The surface that this minibinder was modelled to cover is mostly helical, with aromatic side chains lying among polar and acidic ones. It belongs to a HEPN AbiU2-like domain-containing protein from Vibrio.

The target sequence, possibly a single domain, was: MEHSNEEIKGRLCLWYFAVEQCCKLLDLYAREPVVAPGSYNEGEIKLVRDSSIELAIIYFCQIVNNGNSDSECVASNSREFRQQYWRPWVNFAIDDSEVSYFDETVELIKRARDQMLGHADGRAFEVEHVGPMTVAKQYRQSWKDIDIEFWTNATKSLRSSFGDYVRTIS

The starting binder, 68 residues long, was: SDEEHFAEIARLVVELKAQIRARIAEFDRAGGSDAERRALKDRLVRQALPYLFQVLHETYLTMQAERR

The predicted pose of the binder on its target:
Amino acid sequence: MEHSNEEIKGRLCLWYFAVEQCCKLLDLYAREPVVAPGSYNEGEIKLVRDSSIELAIIYFCQIVNNGNSDSECVASNSREFRQQYWRPWVNFAIDDSEVSYFDETVELIKRARDQMLGHADGRAFEVEHVGPMTVAKQYRQSWKDIDIEFWTNATKSLRSSFGDYVRTIS
Amino acid sequence: SDEEHFAEIARLVVELKAQIRARIAEFDRAGGSDAERRALKDRLVRQALPYLFQVLHETYLTMQAERR
């Protein structure tokens, strides 16, 4: 589908927002909690941390999964659009030696998202919101095979490259 | 063909990264600080990305025209 320059810019801005949210959530997941004594128990802290990674997966998949435009001002997130704009961005931001591993990591993230939503054979899970966080309840940790450190670093590289890019196309 | 256009984009990405790497290596030989190195890299990326976007956009329009 043919897209206007404004529709293209709109999608790129949404990708930037998703990458930035993903970075923040992955940092929150990695951070040792600094909480007042007695404010949260160990189970609640784990719940918030697990929710951070799950929401990061959701945001990241807004980029790498197919999607129809949500509005007239935003280009569709099609395979063709991603091949045109996302693939070169990845190849630019990610070290050449790591691009294949990044693509493998993306496939694991997509699989984790599908398992969180109950698409695979297996146990269904419940999702609940705790403030700004989404929490999955009574389900397997679908992200166990994801190299979180690598993914965090890759996402920071994408954010750095894209933030300047978005500012230049306004 | 679309494949030829994607290959041209891939070559441009390689060239831009090589140019940035060369400028960073020159800075490293001069012995600057880590903060200055990061600032230089950010500036070089900022200079390269508008050009990369322009090429991506022009290529997109060319591919669409070729399909008509």
């Amino acid at each position: 589908m043919e897209h206007s320059n404004e529709e293209i810019k709109g999608r790129l801005c949404l990708w930037y927002f998703a990458v930035e949210q993903c970075c923040k959530l992955l940092d929150l997941y990695a951070r040792e909690p600094v909480v007042a004594p007695g404010s949260y128990n160990e189970g609640e802290i784990k719940l918030v941390r697990d929710s951070s990674i799950e929401l990061a997966i959701i945001y990241f998949c807004q980029i790498v999964n197919n999607g129809n435009s949500d509005s007239e001002c935003v280009a569709s997130n099609s395979r063709e659009f991603r091949q045109q704009y996302w693939r070169p961005w990845v190849n630019f931001a990610i070290d050449d030696s790591e691009v294949s591993y990044f693509d493998e990591t993306v496939e694991l993230i997509k699989r984790a998202r599908d398992q969180m939503l109950g698409h695979a054979d297996g146990r269904a899970f419940e999702v609940e919101h705790v403030g700004p966080m989404t929490v999955a309840k009574q389900y397997r940790q679908s992200w166990k095979d994801i190299d979180i450190e690598f993914w965090t670093n890759a996402t920071k590289s994408l954010r750095s490259s894209f933030g300047d890019y978005v500012r230049t196309i306004s | 063909s679309d494949e030829e256009h994607f290959a041209e984009i891939a070559r441009l990405v390689v060239e831009l990264k090589a140019q940035i790497r060369a400028r960073i290596a020159e800075f490293d030989r001069a012995g600057g600080s880590d903060a200055e190195r990061r600032a230089l890299k950010d500036r070089l990326v900022r200079q390269a990305l508008p050009y990369l976007f322009q090429v991506l956009h022009e290529t997109y329009l060319t591919m669409q025209a070729e399909r008509r």

Every structure and outcome here was predicted by a model, and none was measured. Each mutant carried two binder replacements and was compared with the parent sequence, the best design so far, which changed only when a mutant came out ahead.

The first mutant carried p.Leu49Tyr and p.His57Gln, both in helix 2. The starting binder had no dependable placement on the target, so none of its residues had assignable contacts. The mutant came out behind in the prediction, and its placement was also uncertain.

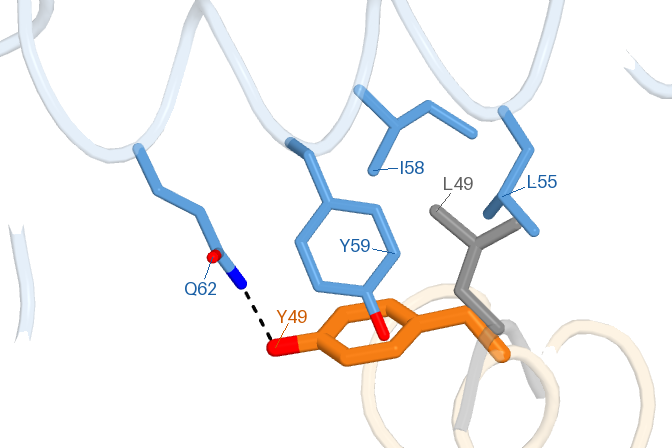
An overlay shows p.Leu49Tyr, old side chain gray and new orange, with target Leu55, Ile58, Tyr59 and Gln62 in blue. Only one of the repeated predictions is pictured each time, with dashes for its possible hydrogen bonds; the discussion ignores those that don't recur across predictions.

Next, p.Leu16Gln in helix 1 and p.Met63Glu in helix 2 made two hydrophobic positions polar. The prediction put this mutant behind, with no reliable contacts to explain why.

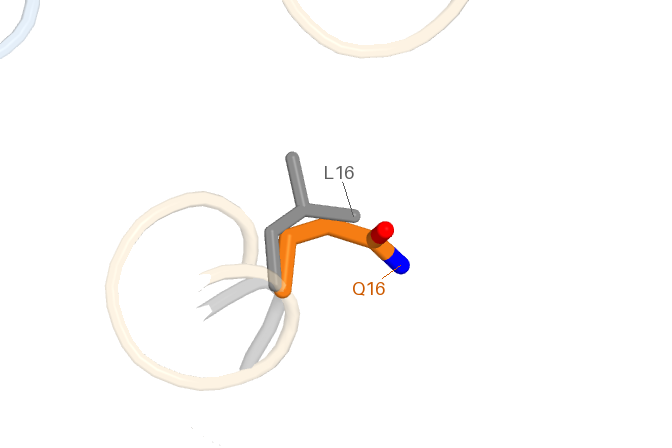
An overlay shows p.Leu16Gln, with no target residue near enough to draw.

In helix 2, p.Leu49Pro was paired with p.Arg67Gly. The pair came out behind and found no settled position. Proline and glycine both tend to destabilize helices, which may have contributed.

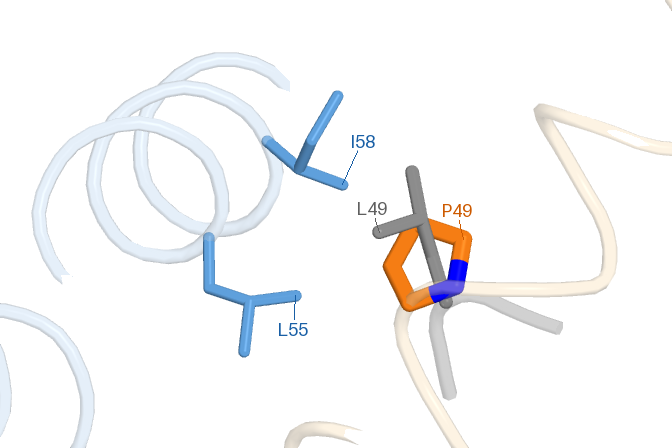
An overlay shows p.Leu49Pro with target Leu55 and Ile58.

Two conservative replacements in helix 1 followed, p.Ile9Val and p.Leu16Met. This mutant fell behind as well, its docking too uncertain to suggest a cause.

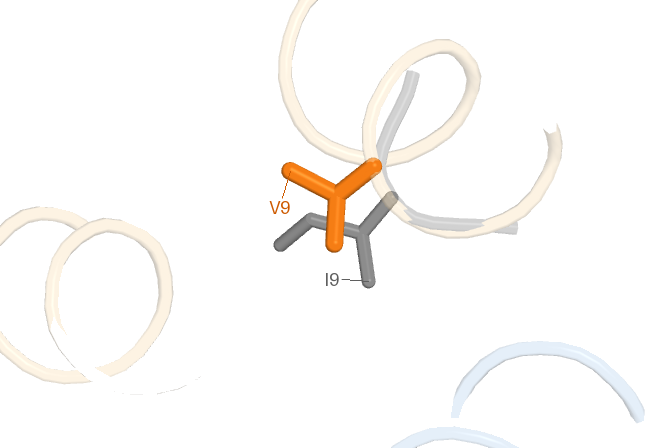
An overlay shows p.Ile9Val, with no target residue in drawing range.

With p.Met63His and p.Gln64Glu, the end of helix 2 received an imidazole ring and a negative charge. The result lay behind the parent sequence, again without an interpretable interface.

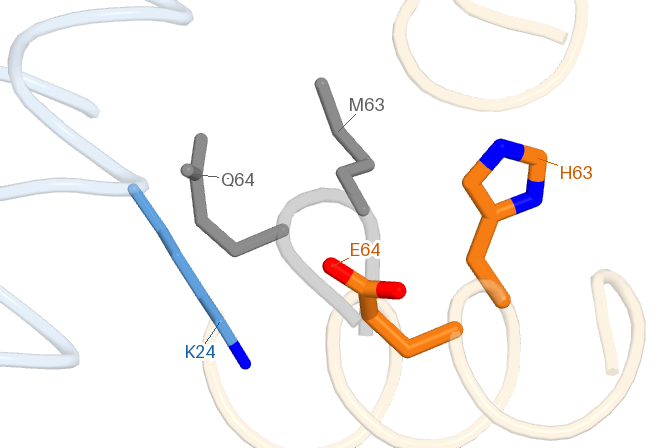
An overlay shows p.Met63His and p.Gln64Glu with target Lys24.

At the binder's C terminus, p.Arg67Asn removed a positive charge and p.Arg68Lys preserved one. The mutant came out behind, and where it sat remained unclear.

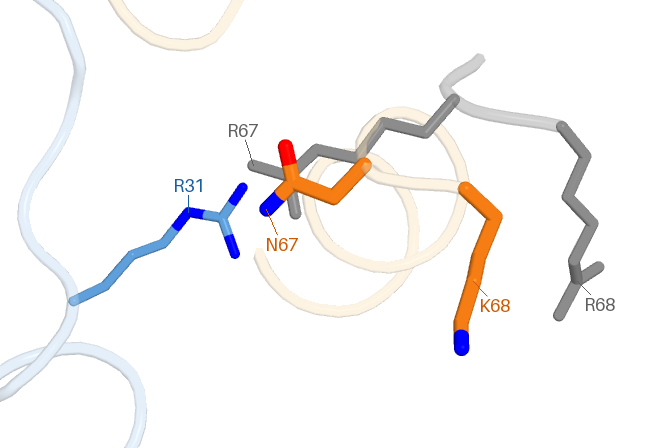
An overlay shows p.Arg67Asn and p.Arg68Lys with target Arg31.

Then came p.Phe6His in helix 1 and p.Pro50Thr in helix 2. This mutant came out far ahead in the prediction and became the parent sequence. The binder now had a defined position, with its Thr50 against target Tyr165 and its His6 grazing target Gln83 and Gln84. Proline cannot donate a helical backbone hydrogen bond, so its removal plausibly steadied helix 2, although neither replacement was tested alone.

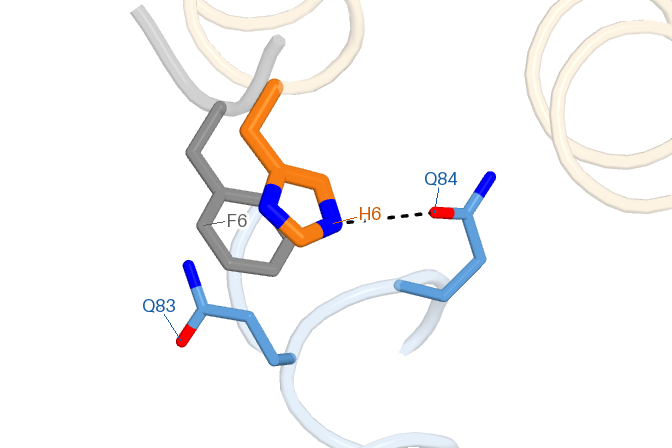
Here p.Phe6His appears with target Gln83 and Gln84.

The next mutant combined p.Leu56Phe and p.Tyr60Phe in helix 2. Binder Leu56 had rested on target Tyr85 and Pro88, its backbone hydrogen-bonded to Gln84, while binder Tyr60 had met target Ile8, Gln84 and Tyr85. The prediction placed the mutant far behind. It lost its defined position, perhaps because a ring crowded position 56 or because the tyrosine hydroxyl mattered.

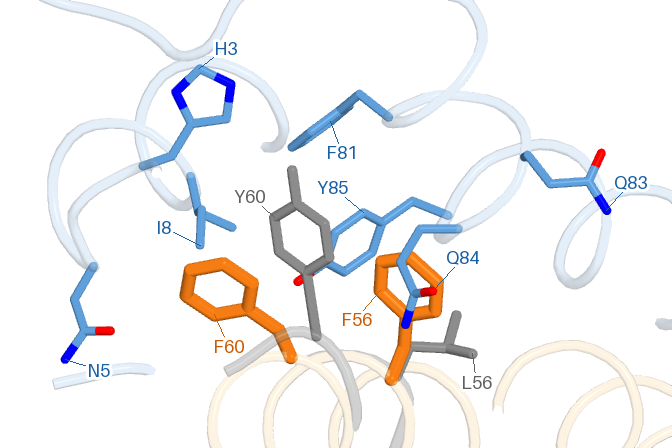
The earlier pose frames p.Leu56Phe and p.Tyr60Phe with target Ile8, Phe81, Gln84 and Tyr85.

In another mutant, p.Lys17Leu accompanied p.Tyr60Lys, which replaced that same tyrosine. Binder Lys17, in helix 1, had formed a salt bridge with target Asp96, hydrogen-bonded to the backbone of Asn91 and Ile94, and lain along Phe92. This combination came out far behind and could not be placed reliably. Leucine cannot make those polar bonds and lysine lacks a flat ring, so either replacement could have been responsible.

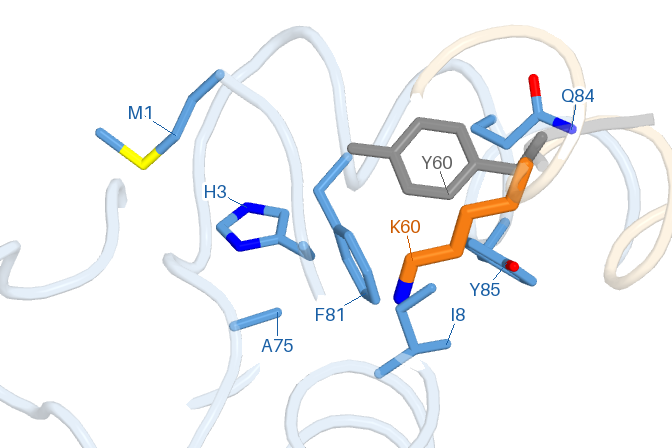
The earlier pose frames p.Tyr60Lys with target Ile8, Phe81, Gln84 and Tyr85.

The replacements p.Lys17Arg and p.Leu49His changed that salt-bridging lysine and a leucine that had contacted target Phe92 and Ser161. The mutant finished far behind, and the binder shifted. Its Arg17 paired with target Asp95 instead of Asp96, touching Phe92 and bonding to its backbone. Binder His49 met target Phe92, Ser161 and Phe162 and bonded to the serine's backbone. The larger arginine may have fitted the lysine's site poorly.

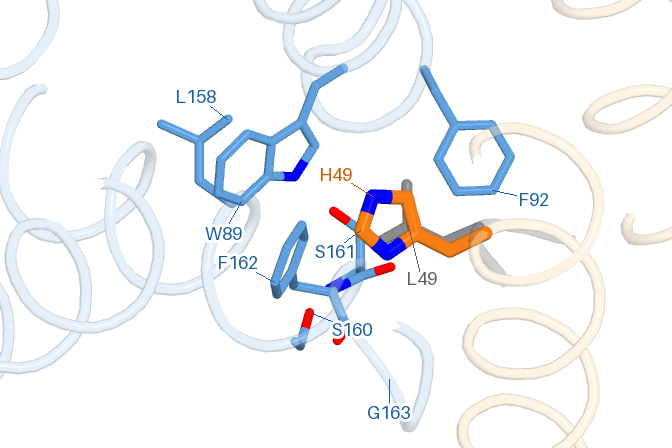
Here p.Leu49His appears with target Trp89, Phe92, Ser161 and Phe162.

Two rings in helix 2 grew with p.Phe53Trp and p.Tyr60Trp. Binder Phe53 had nestled among target Tyr85, Trp89, Phe162 and Tyr165, and binder Tyr60 beside target Ile8, Gln84 and Tyr85. The prediction left this mutant far behind, with no trustworthy placement. At least one site may have lacked room for tryptophan.

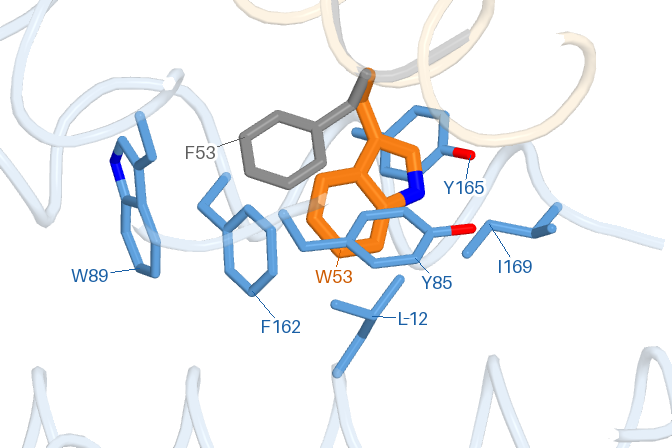
The earlier pose frames p.Phe53Trp with target Tyr85, Trp89, Phe162 and Tyr165.

The adjacent replacements p.Ala48Gly and p.Leu49His came next. Both old residues had leaned on target Phe92, the leucine also on Ser161. This mutant came out ahead and became the parent sequence. Binder His49 hydrogen-bonded to target Tyr16 and Ser161 while fitting against Trp89, Phe92 and Phe162. Binder Gly48 only brushed target Phe92, binder Val45 lost contact with it, and binder Leu52 gained target Pro88. Histidine probably suited an aromatic site edged with hydroxyls, though glycine may have helped it settle. That cast suspicion on arginine in the earlier His49 mutant.

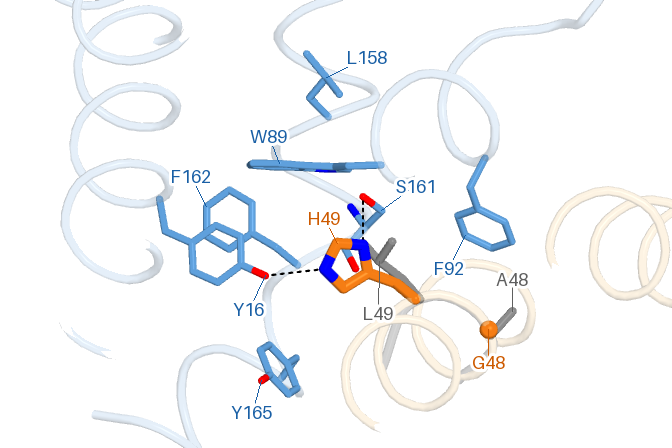
Both p.Ala48Gly and p.Leu49His appear with target Tyr16, Trp89, Phe92 and Ser161.

Then p.His6Tyr and p.Thr50Val were combined. In the new parent sequence, binder His6 hydrogen-bonded to target Gln84, while binder Thr50 touched target Tyr165 and bonded to its backbone. The mutant came out behind. Its Tyr6 lay against target Gln83, its Val50 lay against target Asp164, and its Val45 left target Ser161. Losing the hydrogen bonds was a likely cost.

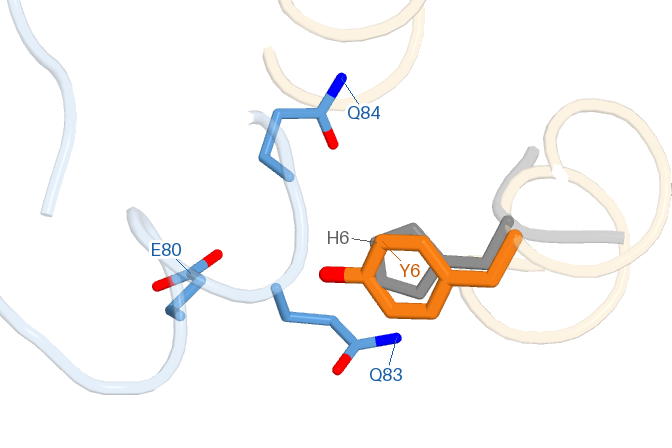
Here p.His6Tyr appears with target Glu80, Gln83 and Gln84.

With p.Leu56Trp and p.Arg67His, the binder exchanged the leucine over target Tyr85 and Pro88 and an arginine salt-bridged to target Glu80. The prediction put it far behind. No clear docking remained, possibly through crowding at position 56, loss of the charge pair, or both.

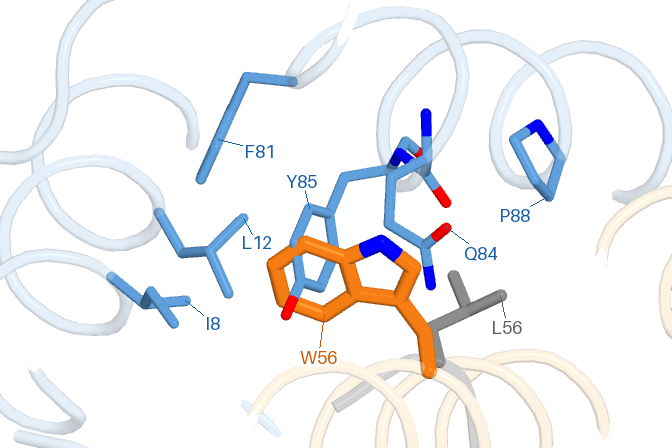
The earlier pose frames p.Leu56Trp with target Gln84, Tyr85 and Pro88.

Another mutant joined p.Phe53Leu to p.Arg67Pro. The phenylalanine had sat among target Leu12, Tyr85, Trp89 and Tyr165, and the arginine had paired with target Glu80. This one came out far behind, its position unresolved. Leucine may have underfilled the aromatic pocket, while proline removed a charge and could have disturbed the helix end.

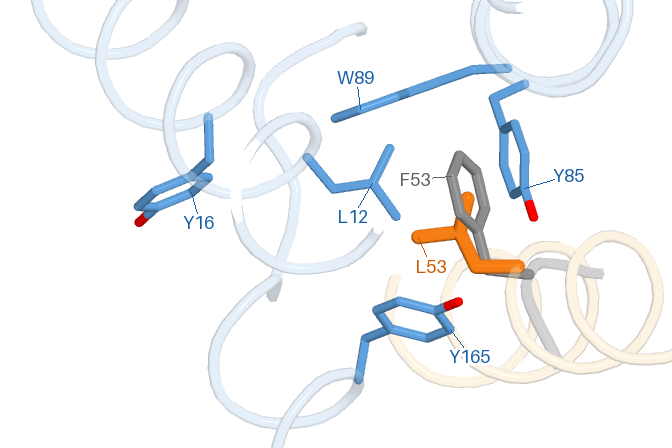
Here p.Phe53Leu appears with target Leu12, Tyr85, Trp89 and Tyr165.

In helix 2, p.Val45Leu and p.Thr50His enlarged the residues that had contacted target Ser161 and Tyr165, respectively. The mutant ended behind the parent sequence. Its Leu45 reached target Phe92, its His50 met target Thr168, and its Lys17 added packing against target Asn91. These contacts perhaps failed to make up for threonine's hydrogen bond.

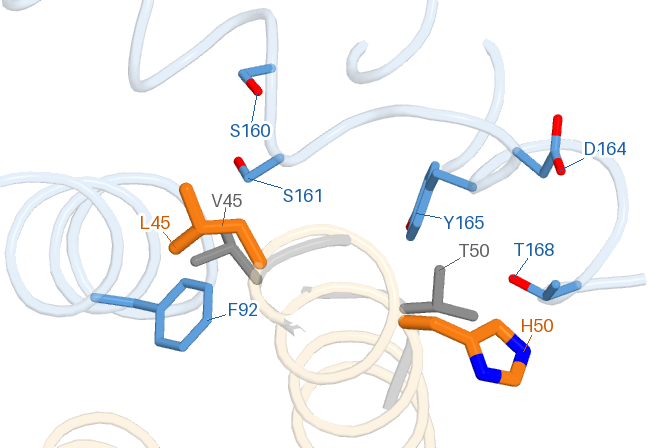
Both p.Val45Leu and p.Thr50His appear with target Phe92, Ser161, Tyr165 and Thr168.

The pair p.Lys17Arg and p.Arg67Asn altered the salt-bridge partners of target Asp96 and Glu80. It came out far behind, without a dependable pose. Both mutants with binder Arg17 had thus fared badly, suggesting that charge alone was insufficient there, though neither isolated that replacement.

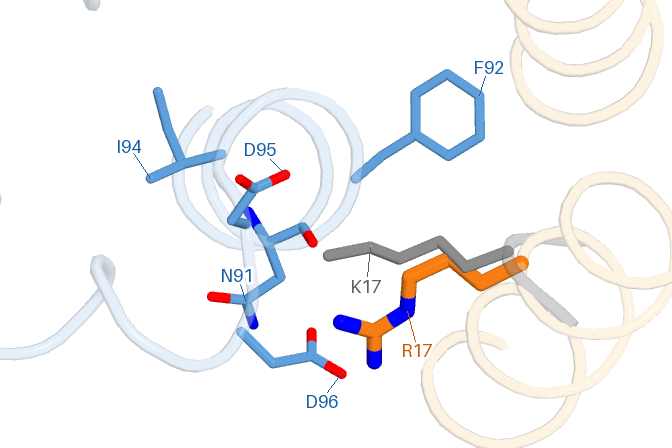
The earlier pose frames p.Lys17Arg with target Asn91, Phe92, Ile94, Asp95 and Asp96.

Next were p.His49Gln and p.Gln64Thr. Binder His49 had bridged target Tyr16 and Ser161 amid aromatic rings, while binder Gln64 had touched target Glu2 and bonded to the backbone of His3. In the prediction, the mutant came out behind. Its Gln49 kept target Phe92 and the bond to the Ser161 backbone but lost the other rings, and its Thr64 scarcely reached target Glu2. Binder Arg46 took over from Val45 against target Ser161. Reduced packing and hydrogen bonding at either replaced position could explain the result.

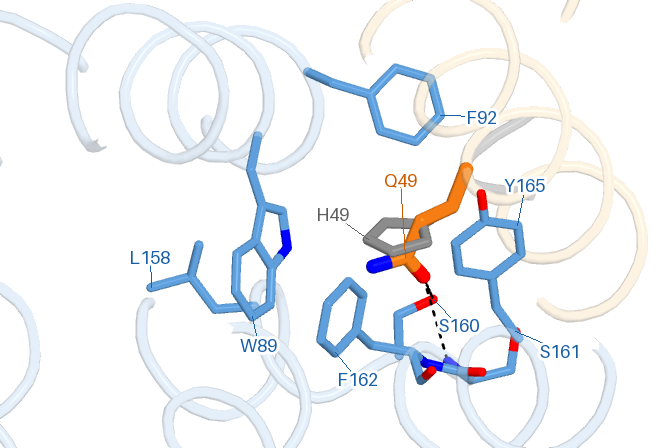
Here p.His49Gln appears with target Trp89, Phe92, Ser161 and Phe162.

The replacements p.Leu52Tyr and p.Met63Ser changed a leucine lying on target Pro88 and Phe92 and a methionine that only skimmed target Gln84. This mutant fell far behind and had no well-defined placement. Tyrosine may have been too bulky, although serine could also have weakened helix 2.

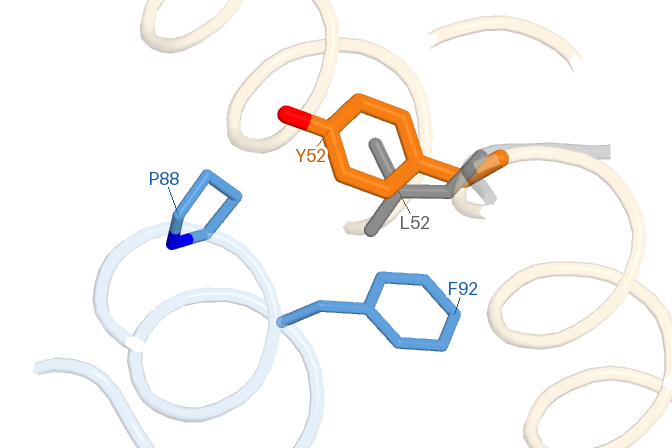
The earlier pose frames p.Leu52Tyr with target Pro88 and Phe92.

The best design overall carried p.Phe6His, p.Ala48Gly, p.Leu49His and p.Pro50Thr. It came out far ahead of the starting binder, with a confidently predicted interface.

Its sequence was: SDEEHHAEIARLVVELKAQIRARIAEFDRAGGSDAERRALKDRLVRQGHTYLFQVLHETYLTMQAERR

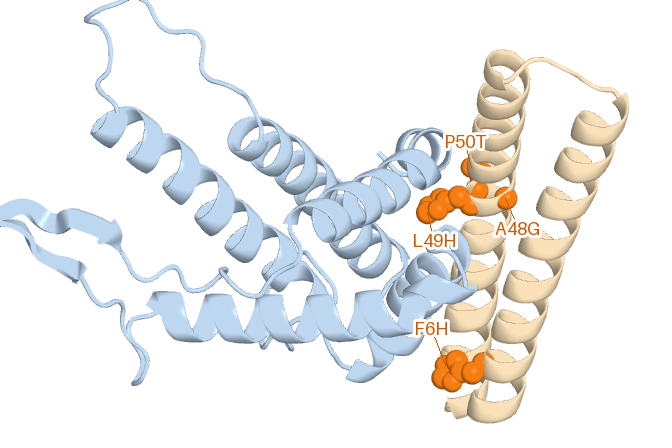
The final complex shows the target in pale blue and the binder in pale orange, with side chains that differ from the start as orange spheres.

Against this target, the predictions favored a proline-free second helix presenting Phe53 to the target's aromatic cluster, Leu52 and Leu56 around target Pro88, and Tyr60 beside target Ile8 and Tyr85. Along helix 1, binder Val13, Leu16 and Ile20 added hydrophobic cover for target Phe92. Among the binder's polar residues, they favored a hydrogen-bonding ring at His49, a small hydroxyl at Thr50, and hydrogen-bond partners at His6 and Gln64. Positive charges at binder Lys17 and Arg67 matched target Asp96 and Glu80.

Because replacements came in pairs, each single-position preference remained an inference. With that caution, the predictions argued against larger rings at binder positions 52, 53, 56 and 60, against shrinking Phe53, and against giving up the hydrogen bonds and salt bridges around that hydrophobic core. Even a modest exchange such as arginine for binder Lys17 looked best avoided.